The target was the ESX-1 secretion-associated protein EspA/EspE-like domain-containing protein from Mycobacteriaceae.

Target sequence, possibly a single domain of the protein: MVTWSHARSTLGDGTPQDGAAFDRSDHLRQAQSRVESAAPGARWTGTTADSYAEANSKQGWTLRRMAELDQRLGTEIDRSAAAVAAGRRNLDEVKQWVHDAASAVPPGVDREQTLIPIVRKGIGDVADVVQQTNGDLSAIGARIRTIGNEYRGLGDEPDVSTAVQL

Starting minibinder sequence: MSERERRRRRRRERIERLVEALLDELRRNPRSLQEVLEFLVVVGGVSEDDFDAVESLDEFADLMYRALERLLRA

Predicted complex (target, then binder):
């Protein structure tokens, strides 16, 4: 079996998820606010207070970065759902055209000689839509992989990496 | 033989000739197999499970027959 089965599953079986259902940025923004509220004041001056303030600021930056990556991931999920919806709509248009063209053929023996070209054009048109949709999804997948690489780059700080689970 | 039975036979024969012509095209241009499968799924309403169950050329021809029958029914 061939790549068409995979494309069909993407277009027909997937339940699109909007980015809001997986958007963890509110949770991360709340954690960032608590970290920033705990930052040392003037009474914490000195080498120990400077080290704590630096660690606190770095953790806050990391949490903000993770929230930004979560939003970018949500955007790509939304783009994927839109690409699938557009692909399905385009395939429905091809299906409608083939049905209408075939239905317009007069009854008679010559129907085979007229119906075969209509079917052949429909085959080509479906292939074109599938190729376009797969190209769109491939581009989205590449961007999701880039986002994943950026998440892994943040994992250099052990305490923060356990907070990012998708 | 009833008129209803004669109409069914003529329709069956017509769809069978279309299946044969498409199989001949696939033999001449095997690259079009993927495109034919995609067409059968999208336009002919063949499910992914139907294709996964295909184990022979006869079963594939039956799938083509059913898809073309659905497409060409007015």
């Amino acid at each position: 079996m061939v790549t068409w089965s995979h494309a069909r599953s993407t277009l027909g079986d997937g339940t699109p998820q909007d980015g809001a259902a997986f958007d963890r940025s509110d949770h991360l923004r709340q954690a960032q606010s608590r970290v920033e509220s705990a930052a040392p004041g003037a009474r914490w001056t000195g080498t120990t207070a400077d080290s704590y303030a630096e660690a606190n600021s770095k953790q806050g930056w990391t949490l903000r970065r993770m929230a930004e990556l979560d939003q970018r991931l949500g955007t790509e999920i939304d783009r994927s759902a839109a690409a699938v919806a557009a692909g399905r709509r385009n395939l429905d248009e091809v299906k409608q055209w083939v049905h209408d063209a075939a239905s317009a053929v007069p009854p008679g023996v010559d129907r085979e000689q007229t119906l075969i070209p209509i079917v052949r054009k429909g085959i080509g048109d479906v292939a074109d839509v599938v190729q376009q949709t797969n190209g769109d999804l491939s581009a989205i997948g590449a961007r999701i992989r880039t986002i994943g690489n950026e998440y892994r780059g943040l994992g250099d700080e052990p305490d923060v990496s356990t907070a990012v689970q998708l | 033989m009833s008129e209803r039975e004669r109409r069914r036979r003529r329709r069956r024969e017509r769809i069978e000739r279309l299946v044969e012509a498409l199989l001949d095209e696939l033999r001449r241009n095997p690259r079009s197999l993927q495109e034919v499968l995609e067409f059968l799924v999208v336009v002919g309403g063949v499910s992914e499970d139907d294709f996964d169950a295909v184990e022979s050329l006869d079963e594939f021809a039956d799938l083509m027959y059913r898809a073309l029958e659905r497409l060409l029914r007015a």

All structures and mutational effects described here came from computation, and none was measured by experiment.

## Round 1: Glu38 to Asp

Glu38, in the binder's second helix, rested against target Trp4 and Val130 and was shortened to Asp. The calculation favored the mutation, and this design became the incumbent. Asp38 only grazed target Met1, Val2, Val126 and Val130, and binder Val41 lost its contact with target Trp4. Added packing therefore did not explain the gain. Possibly the shorter side chain kept its charge away from a largely nonpolar patch.

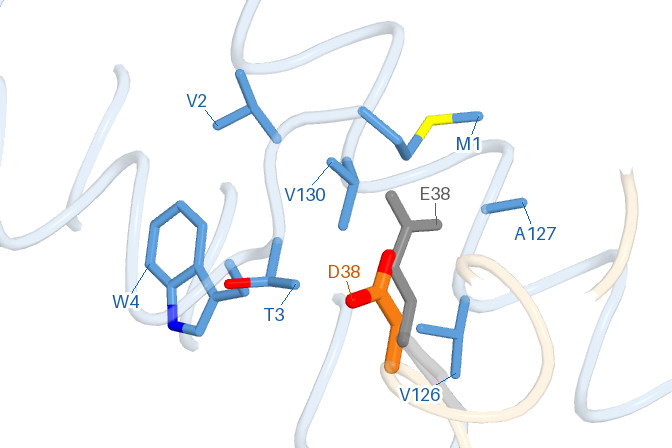
Glu38 to Asp near target Met1, Val2, Trp4, Val126 and Val130, with the old side chain in gray, the new one in orange and target residues in blue. In every panel, a dashed line is a polar contact in that particular model; some don't hold up in repeat predictions, and the text doesn't count them.

## Round 2: Leu71 to Phe

In the binder's fourth helix, Leu71 lay against target Val98 and His99. Its replacement with Phe was disfavored by the calculation. The ring reached the same two residues, but the binder shifted, so that its Val43 left target Val98 while its Val41 regained target Trp4. The larger, flatter side chain probably could not fit without displacing its neighbors.

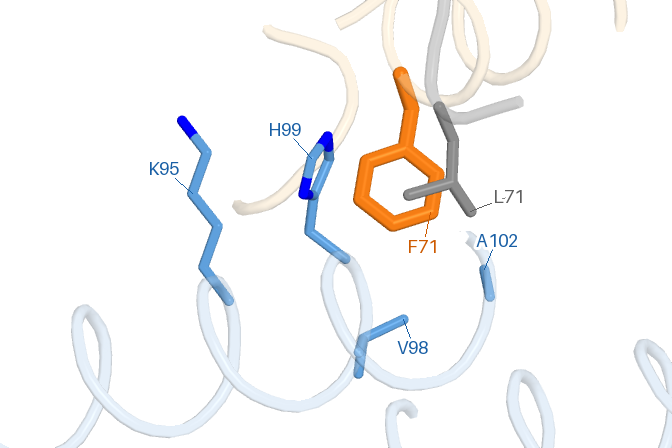
Leu71 to Phe beside target Lys95, Val98, His99 and Ala102.

## Round 3: Phe39 to Tyr

Phe39, in the binder's second helix, sat among target Val98, Val119, Gly122 and Ile123. Mutation to Tyr was strongly disfavored, and the binder could no longer be placed reliably on the target. Tyr adds only a hydroxyl, but a buried hydroxyl needs both room and a hydrogen-bond partner. This nonpolar site, apparently a close match for Phe, may have offered neither.

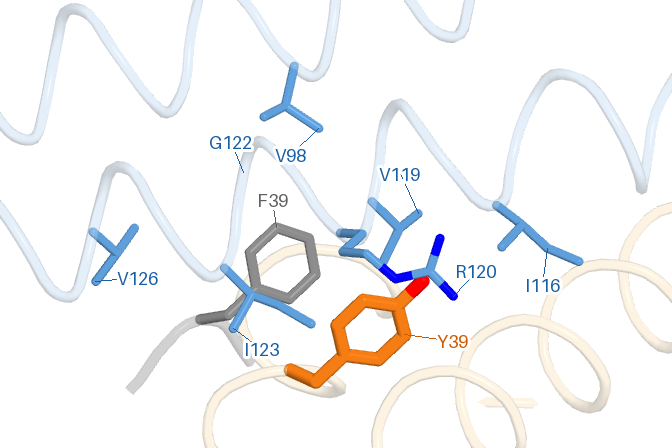
Phe39 to Tyr, overlaid on the incumbent's pose among target Val98, Val119, Gly122 and Ile123.

## Round 4: Glu25 to Thr

Glu25, in the binder's first helix, formed a salt bridge with target Arg120. The calculation disfavored Thr in its place. Thr25 scarcely reached the arginine, and the binder moved on the target. The likely cost was the salt bridge, which a short, neutral side chain could not supply.

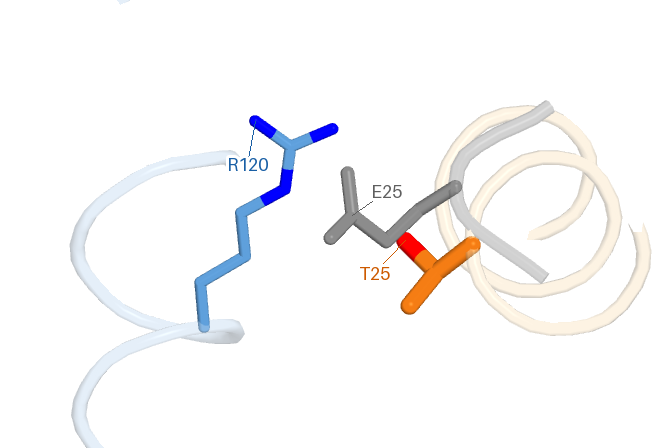
Glu25 to Thr opposite target Arg120.

## Round 5: Leu18 to Lys

Leu18, also in the binder's first helix, touched target Leu115 and was changed to Lys. This mutation was heavily disfavored by the calculation, which gave no dependable model of the complex. Lys probably brought a charge into a hydrophobic contact, where it would have had to shed water with little compensation.

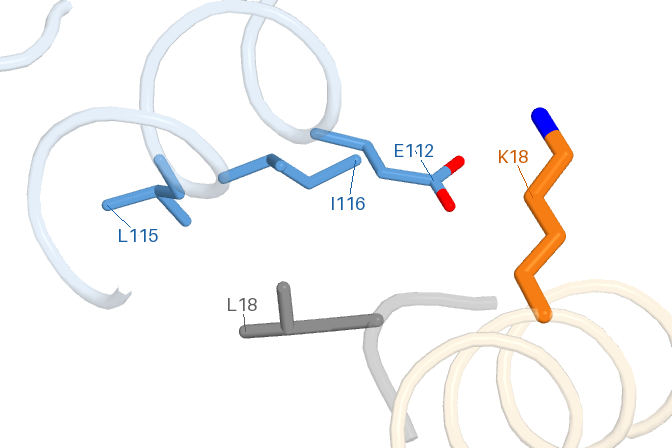
Leu18 to Lys, overlaid on the incumbent's pose near target Glu112, Leu115 and Ile116.

## Round 6: Val42 to Arg

Val42, in the binder's second helix, packed against target Leu91 and Val126. Arg at this position was strongly disfavored, and the arrangement of the two proteins became uncertain. A long, charged side chain presumably suited neither the size nor the chemistry of a site that had held a compact, nonpolar one.

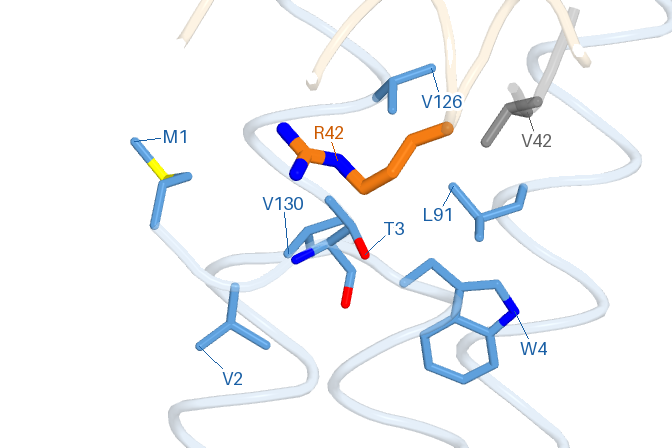
Val42 to Arg, overlaid on the incumbent's pose near target Trp4, Leu91, Val126 and Val130.

## Round 7: Glu25 to Lys

Binder Glu25, the salt-bridge partner of target Arg120, was mutated to Lys. The calculation disfavored this by a wide margin and found no trustworthy placement for the binder. Thr had merely removed an attraction, whereas Lys set one positive charge opposite another, which plausibly explained the heavier penalty.

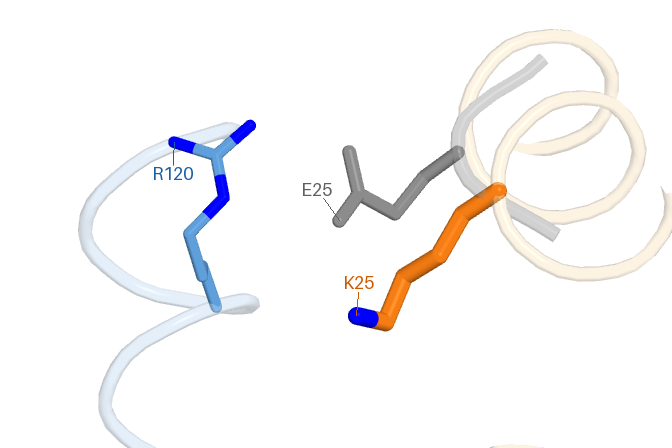
Glu25 to Lys, shown with target Arg120.

## Round 8: Phe39 to His

His replaced binder Phe39, whose ring contacted target Val98, Val119, Gly122 and Ile123. The variant was strongly disfavored, and its model was too uncertain for contacts to be assigned. His is aromatic but smaller and more polar than Phe. Together with the Tyr result, this suggested that a ring carrying polar atoms was a poor match for the site.

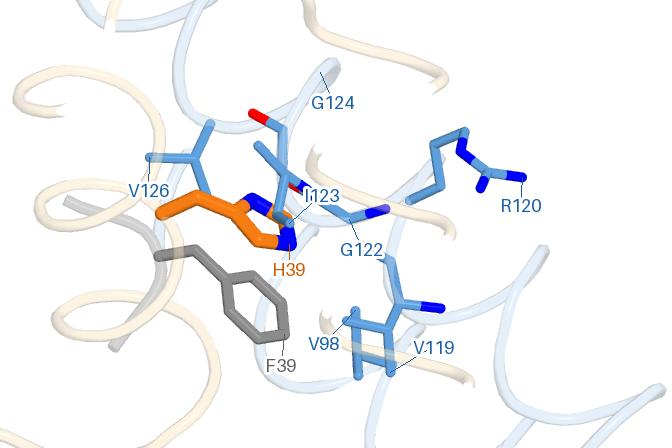
Phe39 to His, superimposed on the incumbent's pose with target Val98, Val119, Gly122 and Ile123.

## Round 9: Gln34 to Lys

Gln34, in the binder's second helix, had no consistent target contact in the incumbent. Changing it to Lys was neither favored nor disfavored, so Gln was kept. Although the binder shifted, Lys34 also found no steady partner. Both side chains are flexible and polar, and either could probably remain in water.

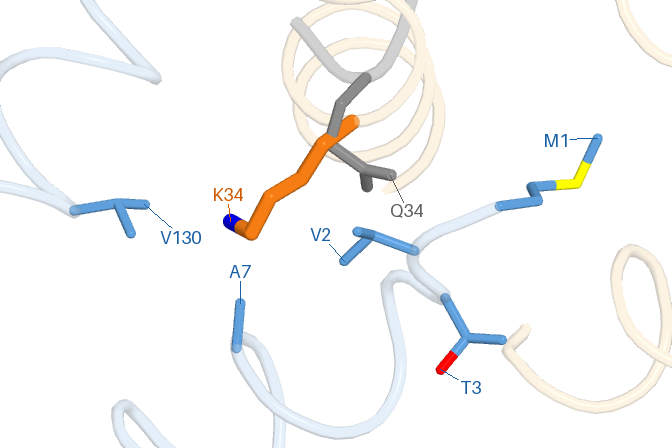
Gln34 to Lys near target Met1, Val2, Thr3, Ala7 and Val130.

## Round 10: Glu35 to Tyr

The next binder residue, Glu35, leaned on target Ala127 and was mutated to Tyr. The calculation strongly disfavored the change. No reliable complex emerged, so contacts could not reveal the cause. One possibility was that a rigid ring could not fit where the flexible Glu had lain close to the target helix.

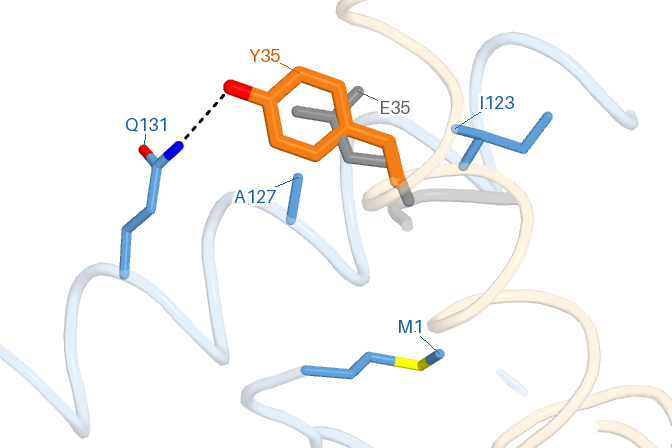
Glu35 to Tyr with target Met1, Ile123, Ala127 and Gln131.

## Round 11: Glu25 to Asp

Binder Glu25, still paired with target Arg120, was changed to Asp. The mutation was favored by the calculation and joined Asp38 in a new incumbent. Asp25 kept the salt bridge and also packed against target Ile116, while binder Arg31 gained a contact with target Ile123. The three substitutions at this position suggested that negative charge mattered and that a shorter acid allowed a closer fit.

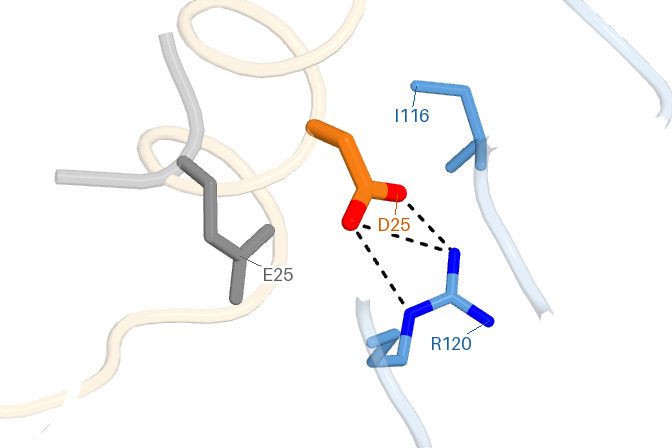
Glu25 to Asp beside target Ile116 and Arg120.

## Round 12: Leu26 to Ser

Leu26, in the binder's first helix, made only glancing contact with target Ile123. Its mutation to Ser was disfavored. Ser26 had no steady target contact, and the binder settled differently. Its Leu18 exchanged target Glu112 and Leu115 for Ile116, its Leu22 lost Ile116, and its Arg14 came against Glu112. Leu26 may thus have served mainly to hold the first helix in position.

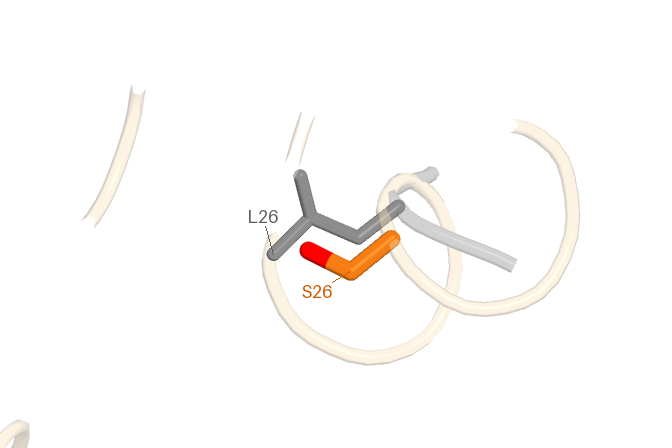
Leu26 to Ser, with the old binder overlaid on the new pose and no target residue near enough to draw.

## Round 13: Arg17 to Pro

Arg17, in the binder's first helix, both packed against target Glu112 and formed a salt bridge with it. The calculation disfavored Pro here. Pro17 still touched Glu112, but the charge pair was gone. Binder Leu18 moved from target Glu112 to Ile116, binder Leu22 and Asp25 lost Ile116, and binder Arg28 approached the like charge of target Arg120. Pro lacks the backbone NH that a helix uses for hydrogen bonding, so distortion may have added to the cost of the missing salt bridge.

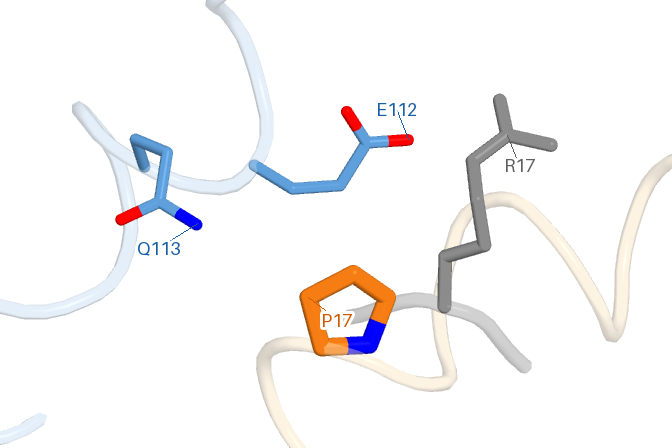
Arg17 to Pro next to target Glu112 and Gln113.

## Round 14: Phe39 to Leu

Binder Phe39, seated against target Val98, Val119, Gly122 and Ile123, was mutated to Leu. This was heavily disfavored by the calculation and left the binder without a well-defined position. Because Leu is nonpolar, hydrophobicity alone was evidently insufficient. Glycine leaves a hollow on a helix surface, and the broad, flat Phe ring may have filled the one at target Gly122 as a smaller, branched side chain could not.

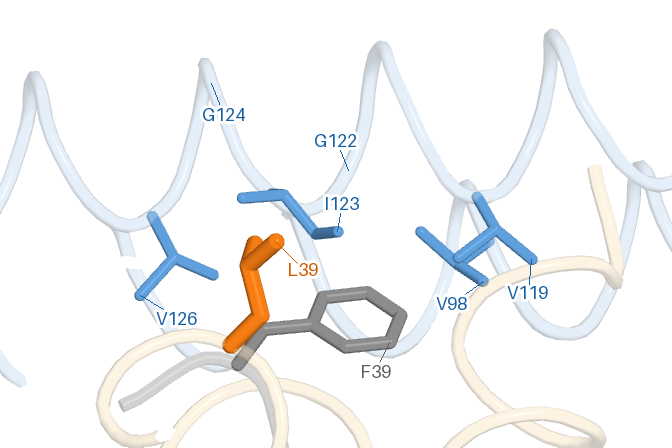
Phe39 to Leu, laid onto the incumbent's pose among target Val98, Val119, Gly122 and Ile123.

## Round 15: Phe51 to Ala

Phe51, in the binder's third helix, rested on Thr3 in a target loop and was cut back to Ala. The calculation favored the variant, which became the incumbent with Asp25 and Asp38 retained. Ala51 made no lasting target contact, but gains appeared elsewhere. Binder Leu18 met target Ile116, binder Asn29 met target Arg120, and binder Val43 formed a backbone hydrogen bond with target His99. Removing a bulky peripheral group may have let the binder settle better against the target helices.

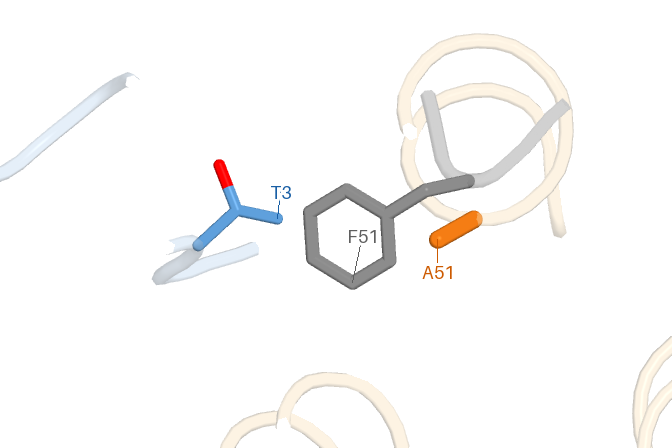
Phe51 to Ala beside target Thr3.

## Round 16: Leu72 to Arg

Leu72, in the binder's fourth helix, packed against target Arg111 and Leu115 and made a backbone hydrogen bond with Arg111. The calculation was essentially indifferent to its replacement with Arg, and the incumbent stood. Arg72 lost those interactions and placed its positive charge near Arg111. The contacts did not explain this tolerance, although a residue so near the chain end may have been free to adjust.

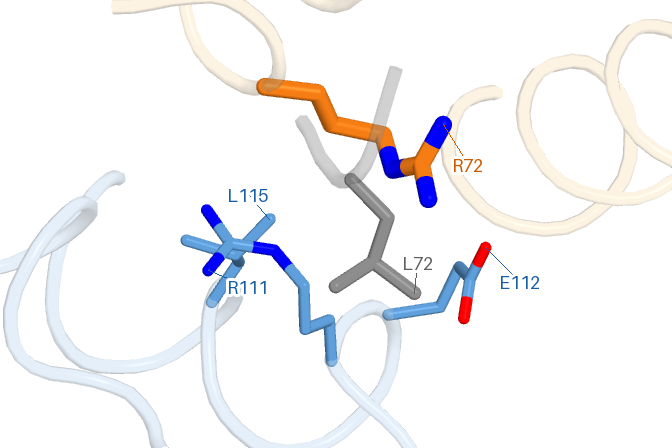
Leu72 to Arg near target Arg111, Glu112 and Leu115.

## Round 17: Glu3 to Pro

Glu3, at the start of the binder's first helix, had no regular contact with the target. Pro was neither favored nor disfavored and was not carried forward. It too stayed clear of the target, while binder Leu72 lost its packing against target Arg111. Helices generally accept Pro in their first turn, which may account for the contrast with position 17.

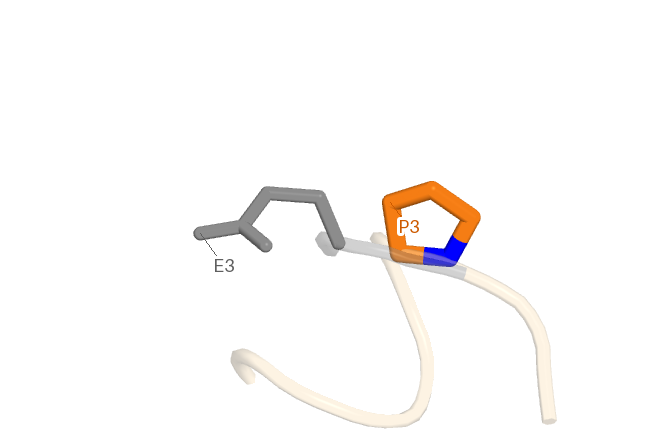
Glu3 to Pro, with no target residue close enough to show.

## Round 18: Met1 to Pro

The binder's own Met1, which preceded the first helix and made no stable target contact, was changed to Pro. The calculation showed no clear preference, and Met remained. Pro1 likewise engaged nothing on the target, as might be expected of a terminus away from the interface.

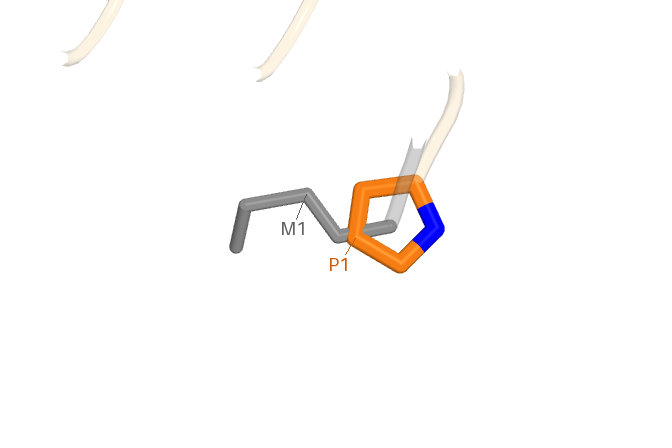
Binder Met1 to Pro, with no target residue within drawing range.

## Round 19: Leu68 to His

Leu68, in the binder's fourth helix, just brushed target Val119. Mutation to His was strongly disfavored by the calculation. His68 held no target contact, and the binder shifted, separating its Leu18, Asn29 and Val43 from target Ile116, Arg120 and Lys95, respectively. Such scattered losses suggested that Leu68 supported the packing between the binder's helices, which a polar ring could have disturbed.

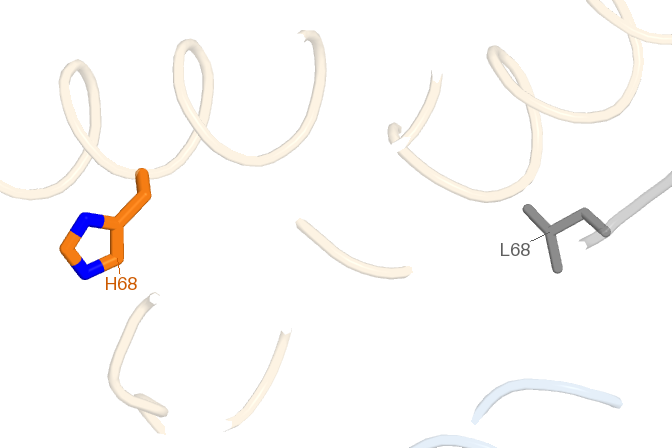
Leu68 to His, with the old binder superimposed on the new pose and no target residue near enough to appear.

## The resulting design

The best design carried Glu38 to Asp, Glu25 to Asp and Phe51 to Ala. The calculation strongly favored it over the starting binder, and its interface was predicted with confidence.

Final sequence: MSERERRRRRRRERIERLVEALLDDLRRNPRSLQEVLDFLVVVGGVSEDDADAVESLDEFADLMYRALERLLRA

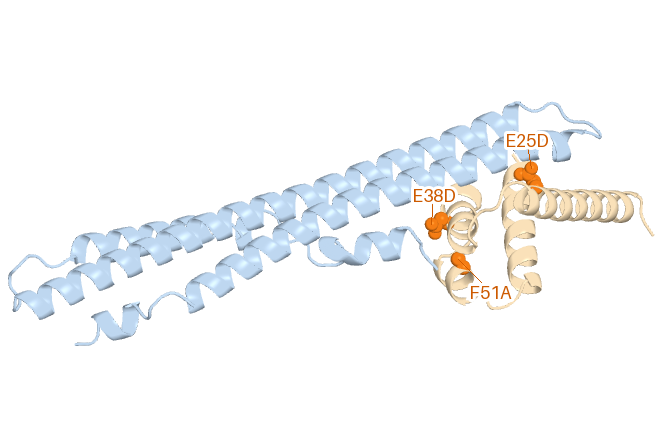
The whole final complex, with the target in pale blue, the binder in pale orange and the side chains of Asp25, Asp38 and Ala51 as orange spheres.

The predictions favored a binder that laid a closely fitted nonpolar surface across the target helices. At its center was Phe39, against target Val98, Val119, Gly122 and Ile123, where Tyr, His and Leu were all poor substitutes. Around it, aliphatic side chains were preferred to the alternatives tried: Val42 against target Leu91 and Val126, Leu71 against target Val98, His99 and Ala102, and Leu18 against target Glu112 and Ile116. Binder Leu26 and Leu68 also mattered despite little direct contact, probably as structural supports.

Among the binder's polar positions, the predictions favored an acid at 25 to pair with target Arg120, Arg over Pro at 17, and Glu over Tyr at 35. Every retained mutation made a side chain smaller, with Asp preferred at 25 and 38 and Ala at 51, while positions 1, 3, 34 and 72 tolerated the changes tested. The changes to avoid, for better predicted binding, were charge or polarity in the nonpolar contacts and supports, bulky rings at 35 or 71, a positive residue facing target Arg120, and Pro in the middle of the first helix.